# Editing a Nanobody Against an Antibiotic Biosynthesis Monooxygenase

The target is an antibiotic biosynthesis monooxygenase from Actinomycetota, and the binder is a nanobody; both are numbered sequentially along the chains shown.

Target sequence: MILEIACIEIAPENHEAFRTAITRAVDQELSASPGFIDFTLHQGIERPEAYQLHIRWETLEDHTIGFRESERFTAWREIIGGFFVAPPSLEHWSTN

Starting nanobody, the first reference: EVQLVESGGGLVQAGGSLRLSCVASGITISGRPFAWYRQPPGNERDWVATIGKIFISYADSVKGRFTVSRDNAKNTLYLQMNSLEPEDTATYYCWDAVTDIWGQGTLVTVSS

Modelled complex:
């Protein structure tokens, strides 16, 4: 079981639209990808323009190959990618 | 496979205008989110503007002066830059939000 943490930044005027879009993108694309377990969205307290996406996968390859190289990833980025004001950064974490 | 090529940069006096182009190959740009970034000399890349499927957004520093657009028939993105200031001097890059691919950049120099 692997935790993906993706960090993104959003323009202030787009927060409501982003929350709507990310909900739809999770429902339509992310949650349907093989090996997906769950998703939570976290907004920064110190930096409210920043969000973390916490995504659990059964295996690392379910994310890095299965989702990342799929048409679902294309559709996922087409829904949310226009909100980014910095290129996303991400890391993977093991669960203890 | 995915390639982005920027052009249209050059030297311009303050108050002038330029239009940058970003030609895409290996993908179709219609409905796909892209962004323009710029890197001033000796600084980090800064976000300039995004053109998404349903909205366009701009950094505060360029609102009202810069306009993004796309021509789907030419598979090309544009950045129209008006009322240019010396602070707009930078290498300008287009970025594909789907693949994380960058163009090689085009230099814009605004003289006072």
């Amino acid at each position: 079981m692997i935790l993906e943490i993706a960090c993104i930044e959003i323009a202030p005027e787009n927060h409501e639209a982003f929350r709507t879009a990310i909900t739809r993108a999770v429902d339509q694309e992310l949650s349907a990808s093989p090996g997906f377990i769950d998703f939570t969205l976290h907004q920064g307290i110190e930096r409210p323009e920043a969000y973390q996406l916490h995504i659990r996968w059964e295996t690392l390859e379910d994310h890095t190959i299965g989702f990342r190289e799929s048409e679902r990833f294309t559709a996922w980025r087409e829904i949310i990618g226009g909100f980014f004001v910095a290129p996303p950064s991400l890391e993977h974490w093991s669960t203890n | 496979e995915v390639q982005l090529v920027e052009s249209g940069g050059g030297l311009v006096q303050a108050g002038g205008s330029l239009r940058l182009s970003c030609v895409a190959s290996g993908i179709t740009i219609s409905g796909r989110p892209f962004a323009w970034y710029r890197q001033p000399p000796g600084n980090e890349r800064d976000w300039v503007a995004t053109i998404g499927k349903i909205f366009i957004s701009y950094a505060d520093s360029v609102k009202g002066r810069f306009t993004v657009s796309r021509d789907n028939a030419k598979n090309t993105l544009y950045l129209q830059m008006n009322s240019l200031e010396p602070e707009d001097t930078a290498t300008y890059y287009c970025w594909d939000a789907v693949t994380d691919i960058w163009g090689q950049g085009t230099l814009v120099t605004v003289s006072s």

Every structure and every effect on binding described here is calculated by computer, not measured at the bench.

## P33T + D100Q

The first candidate changes two binder loops. Pro33, in CDR1, rests against Glu78 and Gly81 of the target; the edit makes it threonine. Asp100, in CDR3, forms salt bridges with the target's Arg68 and Arg77; the edit makes it glutamine, which is similar in polarity but carries no charge.

Predicted affinity falls steeply, and the reference stays as it is. The model finds no placement of this candidate that it can trust, so the new side chains cannot be assigned contacts. Glutamine cannot form a salt bridge with the two arginines, which probably hurts, but with two edits made together the share of each is unknown.

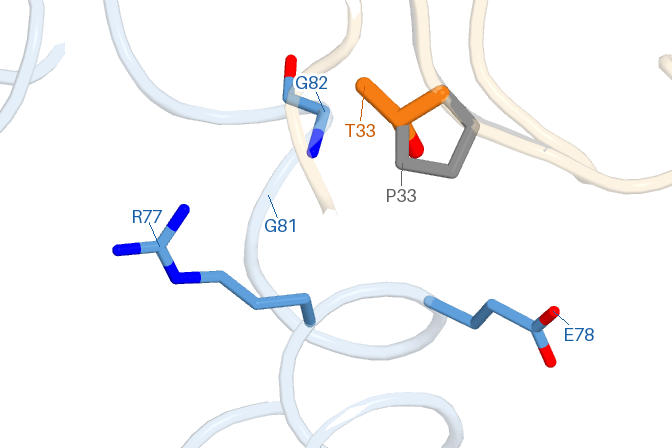
Close-up of P33T laid onto the earlier design's pose, with the old side chain in gray, the new one in orange and the target's Arg77, Glu78, Gly81 and Gly82 in blue. Here and below, any dashes link polar atoms that lie close in one sampled model; the discussion ignores those that don't recur across predictions.

## D100W

This candidate edits position 100 alone. In the reference, the binder's Asp100 holds its salt bridges to the target's Arg68 and Arg77. Tryptophan replaces a small, negatively charged side chain with a large, aromatic, uncharged one.

Predicted affinity drops sharply, so Asp100 stays. Once more the model settles on no reliable pose, and no contacts can be read for Trp100. The likely reason is the lost negative charge, since tryptophan has nothing to pair with two positively charged arginines in the same way. Here, the fall belongs to position 100 by itself.

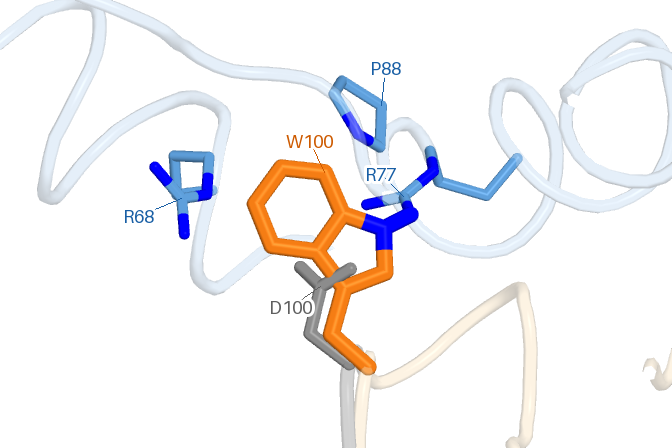
Close-up of D100W with the target's Arg68, Arg77 and Pro88.

## I54E

Ile54 sits in CDR2 of the binder and makes no lasting contact with the target. The edit swaps this greasy side chain for glutamate, which is negatively charged.

Predicted affinity rises, and I54E is carried forward into the reference. Glu54 makes no lasting contact with the target either, so the contacts do not explain the gain.

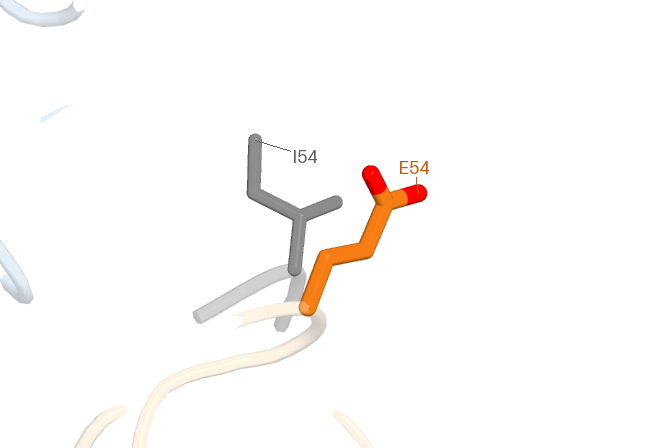
Close-up of I54E, where no target residue lies close enough to be drawn.

## A97I + D100N

Both edits fall in CDR3. Ala97 makes a hydrogen bond from its backbone to the target's Arg77 and lies against Gly81; isoleucine adds greasy bulk there. Asp100 again supplies the salt bridges to Arg68 and Arg77, and asparagine is close to it in size but uncharged.

The result is a large fall in predicted affinity, and the reference is kept. Ile97 retains the backbone hydrogen bond and the contact with Gly81, and it also reaches Phe84. Asn100 has no lasting contact with the target. Elsewhere on the binder, Thr50 gains a hydrogen bond to the backbone of Phe84 and Phe55 gains Ala17, while Phe55 loses Gly82, Tyr37 loses Ala86 and Trp95 loses Pro88. The missing charge at position 100 is a likely contributor, in keeping with D100W, though A97I may also play a part.

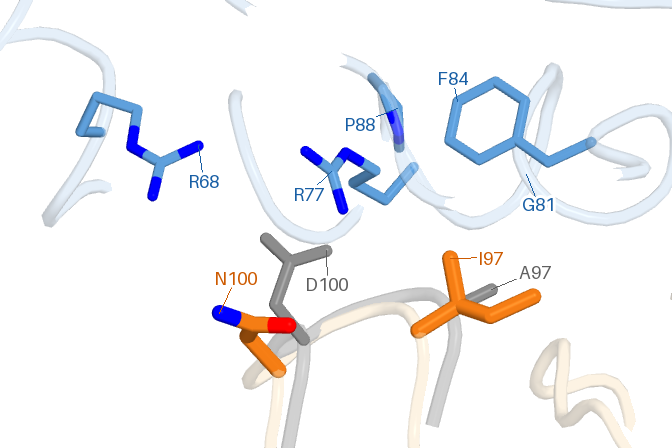
Close-up of A97I + D100N with the target's Arg68, Arg77, Gly81, Phe84 and Pro88.

## P33E

The binder's Pro33 now nestles against Glu78, Gly81 and Gly82 of the target. This edit puts a negatively charged glutamate in its place.

Predicted affinity falls by a wide margin, and proline remains in the reference. Glu33 does gain a salt bridge with the target's Arg77, but the whole binder adopts a different pose. One plausible cause is repulsion: proline sits beside the target's Glu78, and a second negative charge would be unwelcome there. A new salt bridge is evidently no guarantee of a better prediction.

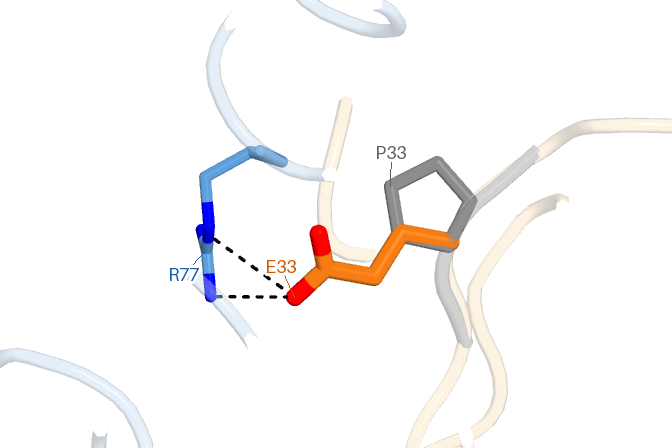
Close-up of P33E, with the old binder laid onto the new pose, and the target's Arg77.

## G52S + Y58R

Two CDR2 positions change together. Neither Gly52 nor Tyr58 has a lasting contact with the target. Serine gives position 52 a small polar side chain, while arginine gives position 58 a positive charge in place of an aromatic ring.

Predicted affinity rises, and both edits join I54E in the reference. Ser52 only grazes the target's Gly82, and Arg58 still has no lasting contact. The contacts therefore offer little explanation, and nothing here separates the two edits.

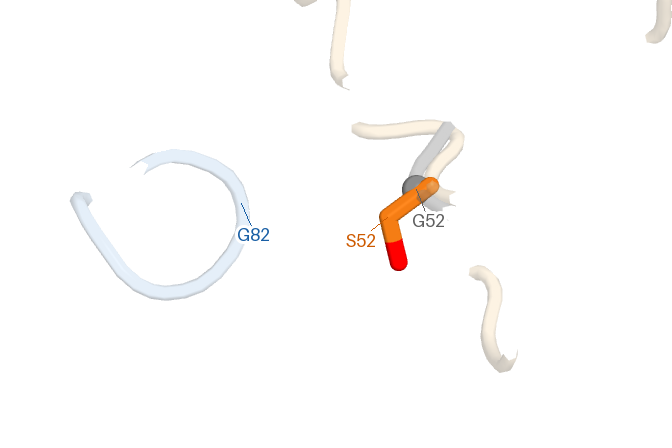
Close-up of G52S with the target's Gly82.

## S52H + A97I

The binder's Ser52, which grazes Gly82, becomes the larger, ring-bearing histidine. Ala97, with its backbone hydrogen bond to Arg77 and its contact with Gly81, becomes isoleucine, this time with Asp100 left intact.

Predicted affinity falls heavily, and the reference does not change. His52 forms a hydrogen bond to the backbone of Glu78 and lies against Gly82. Ile97 keeps the contacts of alanine and adds Phe84. Against these gains, the binder's Pro33 loses Gly81, and Phe55 loses both Gly82 and Phe83. The added bulk may be pushing neighboring side chains out of place, but the two edits cannot be told apart.

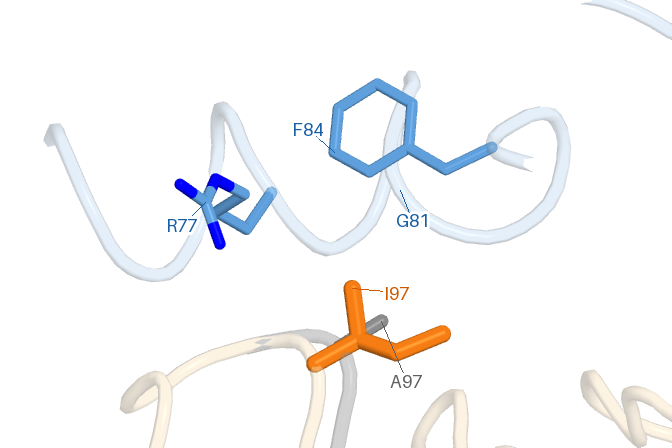
Close-up of A97I with the target's Arg77, Gly81 and Phe84.

## S52T + S57R

Both edits are in CDR2. Ser52 grazes the target's Gly82, and threonine adds just a little bulk. Ser57 lightly touches Glu13 and Asn14, and arginine brings length and a positive charge.

Predicted affinity falls far below that of the reference, which stands. Thr52 does no more than serine did, while Arg57 now rests against Asn14 and Phe83. The one contact lost elsewhere is between the binder's Pro33 and Gly81. That is a small change beside so large a fall, so the contacts leave most of it unexplained.

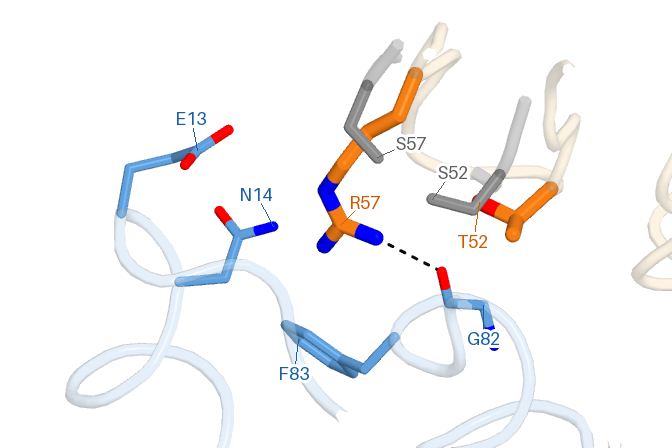
Close-up of S52T + S57R with the target's Glu13, Asn14, Gly82 and Phe83.

## F55R + A97W

Phe55, in CDR2, lies against Gly82 and Phe83 of the target; arginine would replace its aromatic ring with a long, charged chain. Ala97, in CDR3, has its backbone hydrogen bond to Arg77 and its contact with Gly81; tryptophan is the largest side chain it could be given.

Predicted affinity plunges, and neither edit is kept. The model cannot place this candidate with confidence, so there are no new contacts to interpret. A charge in a greasy contact and a big ring in a tight spot are both reasonable suspects, but the pair cannot be split.

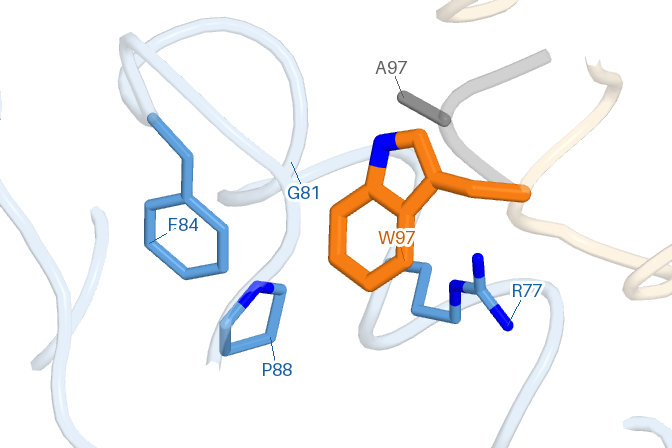
Close-up of A97W with the target's Arg77, Gly81, Phe84 and Pro88.

## S52L

Position 52 is now edited alone. The binder's Ser52 just grazes Gly82, and leucine is both larger and greasier.

Predicted affinity falls sharply, so serine stays in the reference. Leu52 makes a fuller contact with Gly82 than serine did, but the binder's Phe55 loses its own contact with that glycine. The likely reading is that the larger side chain crowds its neighbor, trading one contact for another.

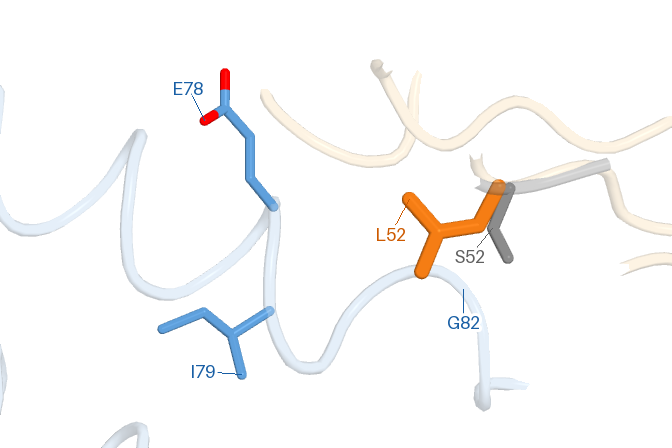
Close-up of S52L with the target's Glu78, Ile79 and Gly82.

## F55L

Phe55 touches Gly82 and Phe83 of the target. Leucine keeps the greasy character but gives up the aromatic ring.

Predicted affinity is essentially unchanged, and the reference keeps phenylalanine. Leu55 still sits against Phe83, though not Gly82. Elsewhere on the binder, Glu54 gains a salt bridge with the target's Arg24, and Trp95 gains a contact with Phe84. These gains may offset the lost one, which would suggest that position 55 needs a greasy side chain more than an aromatic one.

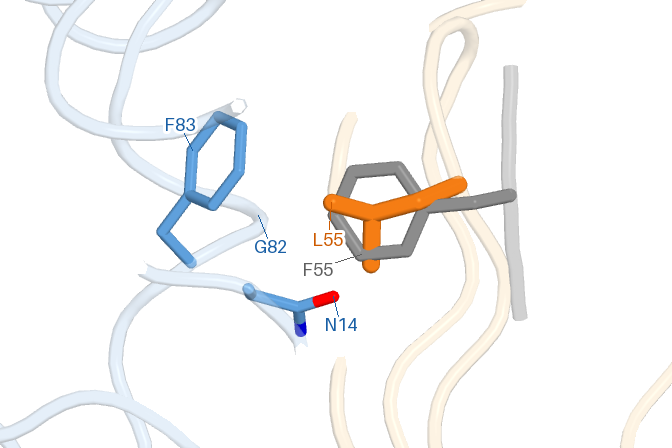
Close-up of F55L with the target's Asn14, Gly82 and Phe83.

## R32L + P33V

Two neighbors in CDR1 change. Arg32 lightly brushes the target's Glu78, and leucine removes its positive charge. Pro33 rests on Glu78 and Gly81, and valine is similarly compact and greasy.

Predicted affinity falls a long way, and both original residues are retained. Leu32 lies against Glu78, while Val33 keeps only Gly81. Trp95 gains Phe84 and the backbone of Thr99 gains a hydrogen bond to Arg68, but Ala97 loses Gly81 and Val98 loses Arg77. Replacing a positive charge beside Glu78 with a greasy chain is probably unfavorable, although P33V may matter as much.

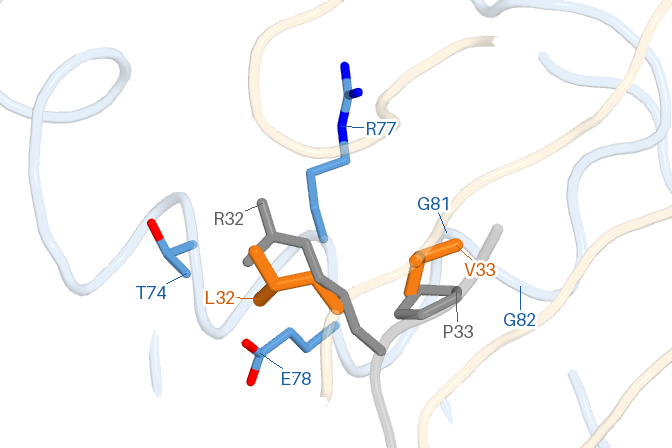
Close-up of R32L + P33V with the target's Thr74, Arg77, Glu78, Gly81 and Gly82.

## F55L + S57R

This candidate joins two edits already seen in other settings. Phe55 lies against Gly82 and Phe83, and becomes leucine. Ser57 lightly touches Glu13 and Asn14, and becomes arginine.

Predicted affinity falls, though less dramatically than in many candidates so far, and the reference is unchanged. Leu55 has no lasting contact in this pose. Arg57 forms a hydrogen bond with Asn14 and lies against it, and Trp95 gains Phe84, but the binder's Lys63 loses its salt bridge with Glu13. Since F55L alone is neutral, suspicion falls on S57R or on the combination; a second positive charge near Lys63 may disturb that salt bridge.

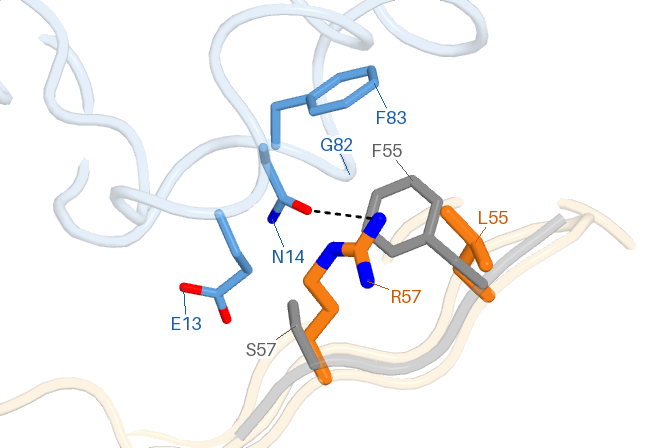
Close-up of F55L + S57R with the target's Glu13, Asn14, Gly82 and Phe83.

## S52A + V98I

Ser52 grazes Gly82, and alanine trims away its polar group. Val98, in CDR3, lies against Thr74, Arg77 and Glu78 of the target, and isoleucine is a slightly larger relative.

Predicted affinity holds steady, and the reference keeps serine and valine. Ala52 grazes Gly82 just as serine did, and Ile98 touches the same three residues as valine. Both swaps are modest in size, which fits the flat result.

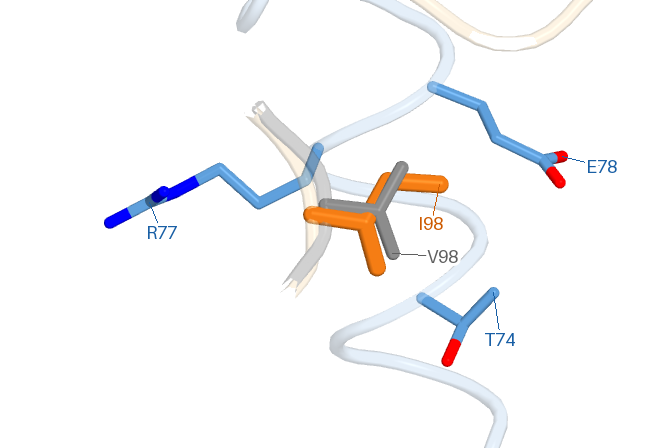
Close-up of V98I with the target's Thr74, Arg77 and Glu78.

## F55L + D100E

Phe55, against Gly82 and Phe83, becomes leucine. Asp100, with its salt bridges to Arg68 and Arg77, becomes glutamate, which keeps the negative charge on a slightly longer side chain.

Predicted affinity rises, and both edits enter the reference alongside I54E, G52S and Y58R. Leu55 touches both Gly82 and Phe83, and Glu100 preserves both salt bridges. Glu54 gains a salt bridge with Arg24 and a contact with Ile79, and Trp95 gains Phe84. Because F55L alone is neutral, the improvement probably depends on D100E, either by itself or in partnership with leucine.

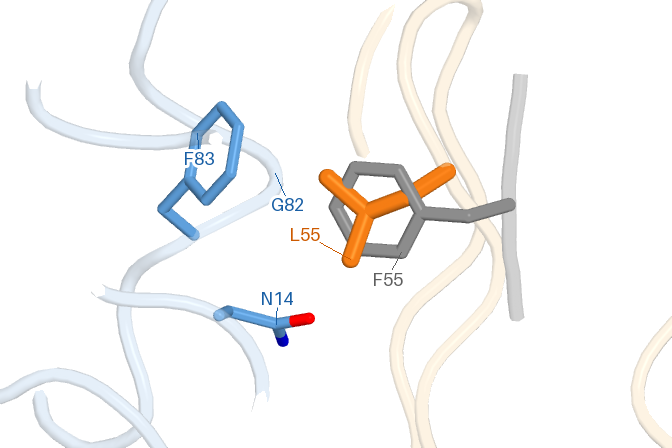
Close-up of F55L with the target's Asn14, Gly82 and Phe83.

## V98A

The binder's Val98 lies against Thr74 and Arg77. Alanine keeps the greasy character but removes much of the side chain.

Predicted affinity falls, and valine stays. Ala98 merely skims Phe73, Thr74 and Arg77. In CDR2, Glu54 loses Ile79 and Leu55 loses Gly82. The shorter side chain probably leaves this part of the interface poorly filled.

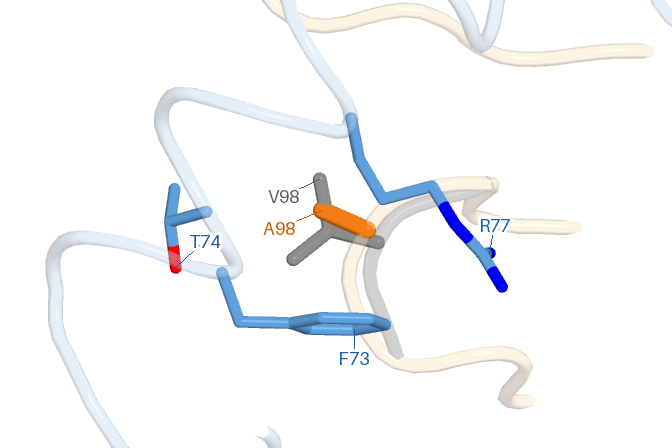
Close-up of V98A with the target's Phe73, Thr74 and Arg77.

## P33S + L55G

Pro33, resting on Glu78 and Gly81, becomes the small, polar serine. Leu55, now the reference residue against Gly82 and Phe83, becomes glycine, which has no side chain beyond a hydrogen.

Predicted affinity falls, and the reference is left alone. Ser33 makes only light contact with Glu78, Gly81 and Gly82, and Gly55 makes no lasting contact. Glu54 also loses both its salt bridge with Arg24 and its contact with Ile79. Losing greasy surface at both positions is a likely cause, with the shares unresolved.

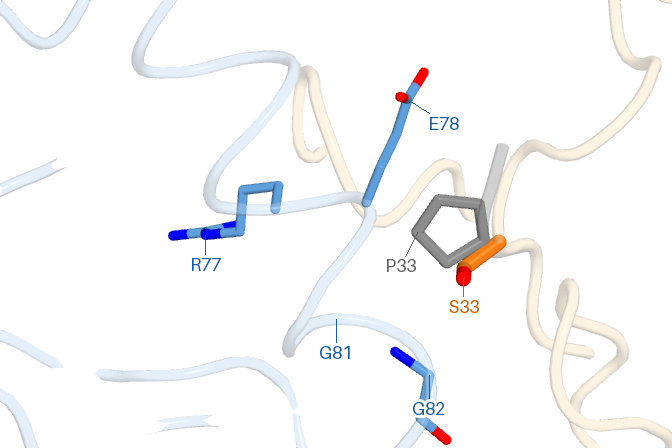
Close-up of P33S with the target's Arg77, Glu78, Gly81 and Gly82.

## P33Y

Pro33 is edited alone once more. It rests on the target's Glu78 and Gly81, and tyrosine offers a much larger aromatic side chain with a polar end.

Predicted affinity falls steeply, and proline keeps its place. No dependable pose emerges, so Tyr33 has no contacts to report. Its bulk is probably too much for a spot that compact proline fills.

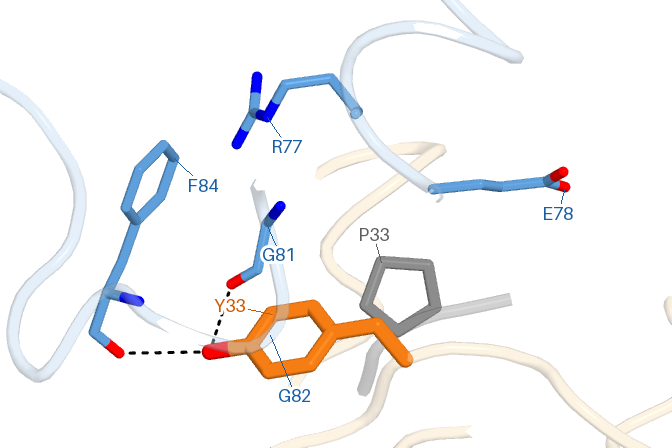
Close-up of P33Y with the target's Arg77, Glu78, Gly81, Gly82 and Phe84.

## The design that stands at the end

The best design overall is the F55L + D100E candidate. It differs from the starting nanobody by G52S, I54E, F55L, Y58R and D100E, and its predicted affinity is far higher than the start's.

Final nanobody: EVQLVESGGGLVQAGGSLRLSCVASGITISGRPFAWYRQPPGNERDWVATISKELISRADSVKGRFTVSRDNAKNTLYLQMNSLEPEDTATYYCWDAVTEIWGQGTLVTVSS

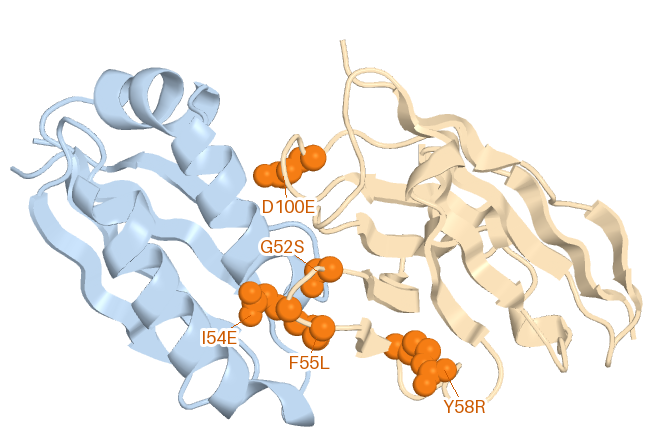
The whole final complex, with the target in pale blue, the binder in pale orange and the side chains that differ from the start as orange spheres.

## What this target wants from a binder

The predictions favor an acidic side chain at binder position 100, facing the target's Arg68 and Arg77. Aspartate and glutamate both keep those salt bridges. Tryptophan fails there alone, and the uncharged glutamine and asparagine appear only in failing pairs.

Position 33 favors proline against Glu78 and Gly81. Glutamate and tyrosine each fail alone; threonine, valine and serine fail in company, so their own effects are less certain. Position 55 favors a greasy side chain against Gly82 and Phe83, with leucine as good as phenylalanine, while arginine and glycine sit in losing pairs. Position 98 favors valine, or apparently isoleucine, over the smaller alanine.

Position 52 seems to suit serine or alanine. Leucine fails alone, and histidine and threonine fail in pairs. Alanine at 97 looks worth keeping, since isoleucine and tryptophan appear only in losing pairs, and the same caution applies to arginine at 57. Glutamate at 54 is favored, and in the final model it reaches Arg24 and Ile79, while neighboring Lys53 forms a salt bridge with Glu78.

Tyr37, Trp47, Thr50, Lys63, Trp95 and Trp102 also hold contacts in the final model, among them Lys63's salt bridge with Glu13 and Trp95's place against Phe84, Pro87 and Pro88. None of them is ever edited, so their importance is inferred from contacts alone. Overall, the predictions favor matching charge to the target's arginines, keeping compact or greasy side chains near its glycines and Phe83, and avoiding added bulk where the fit is already close.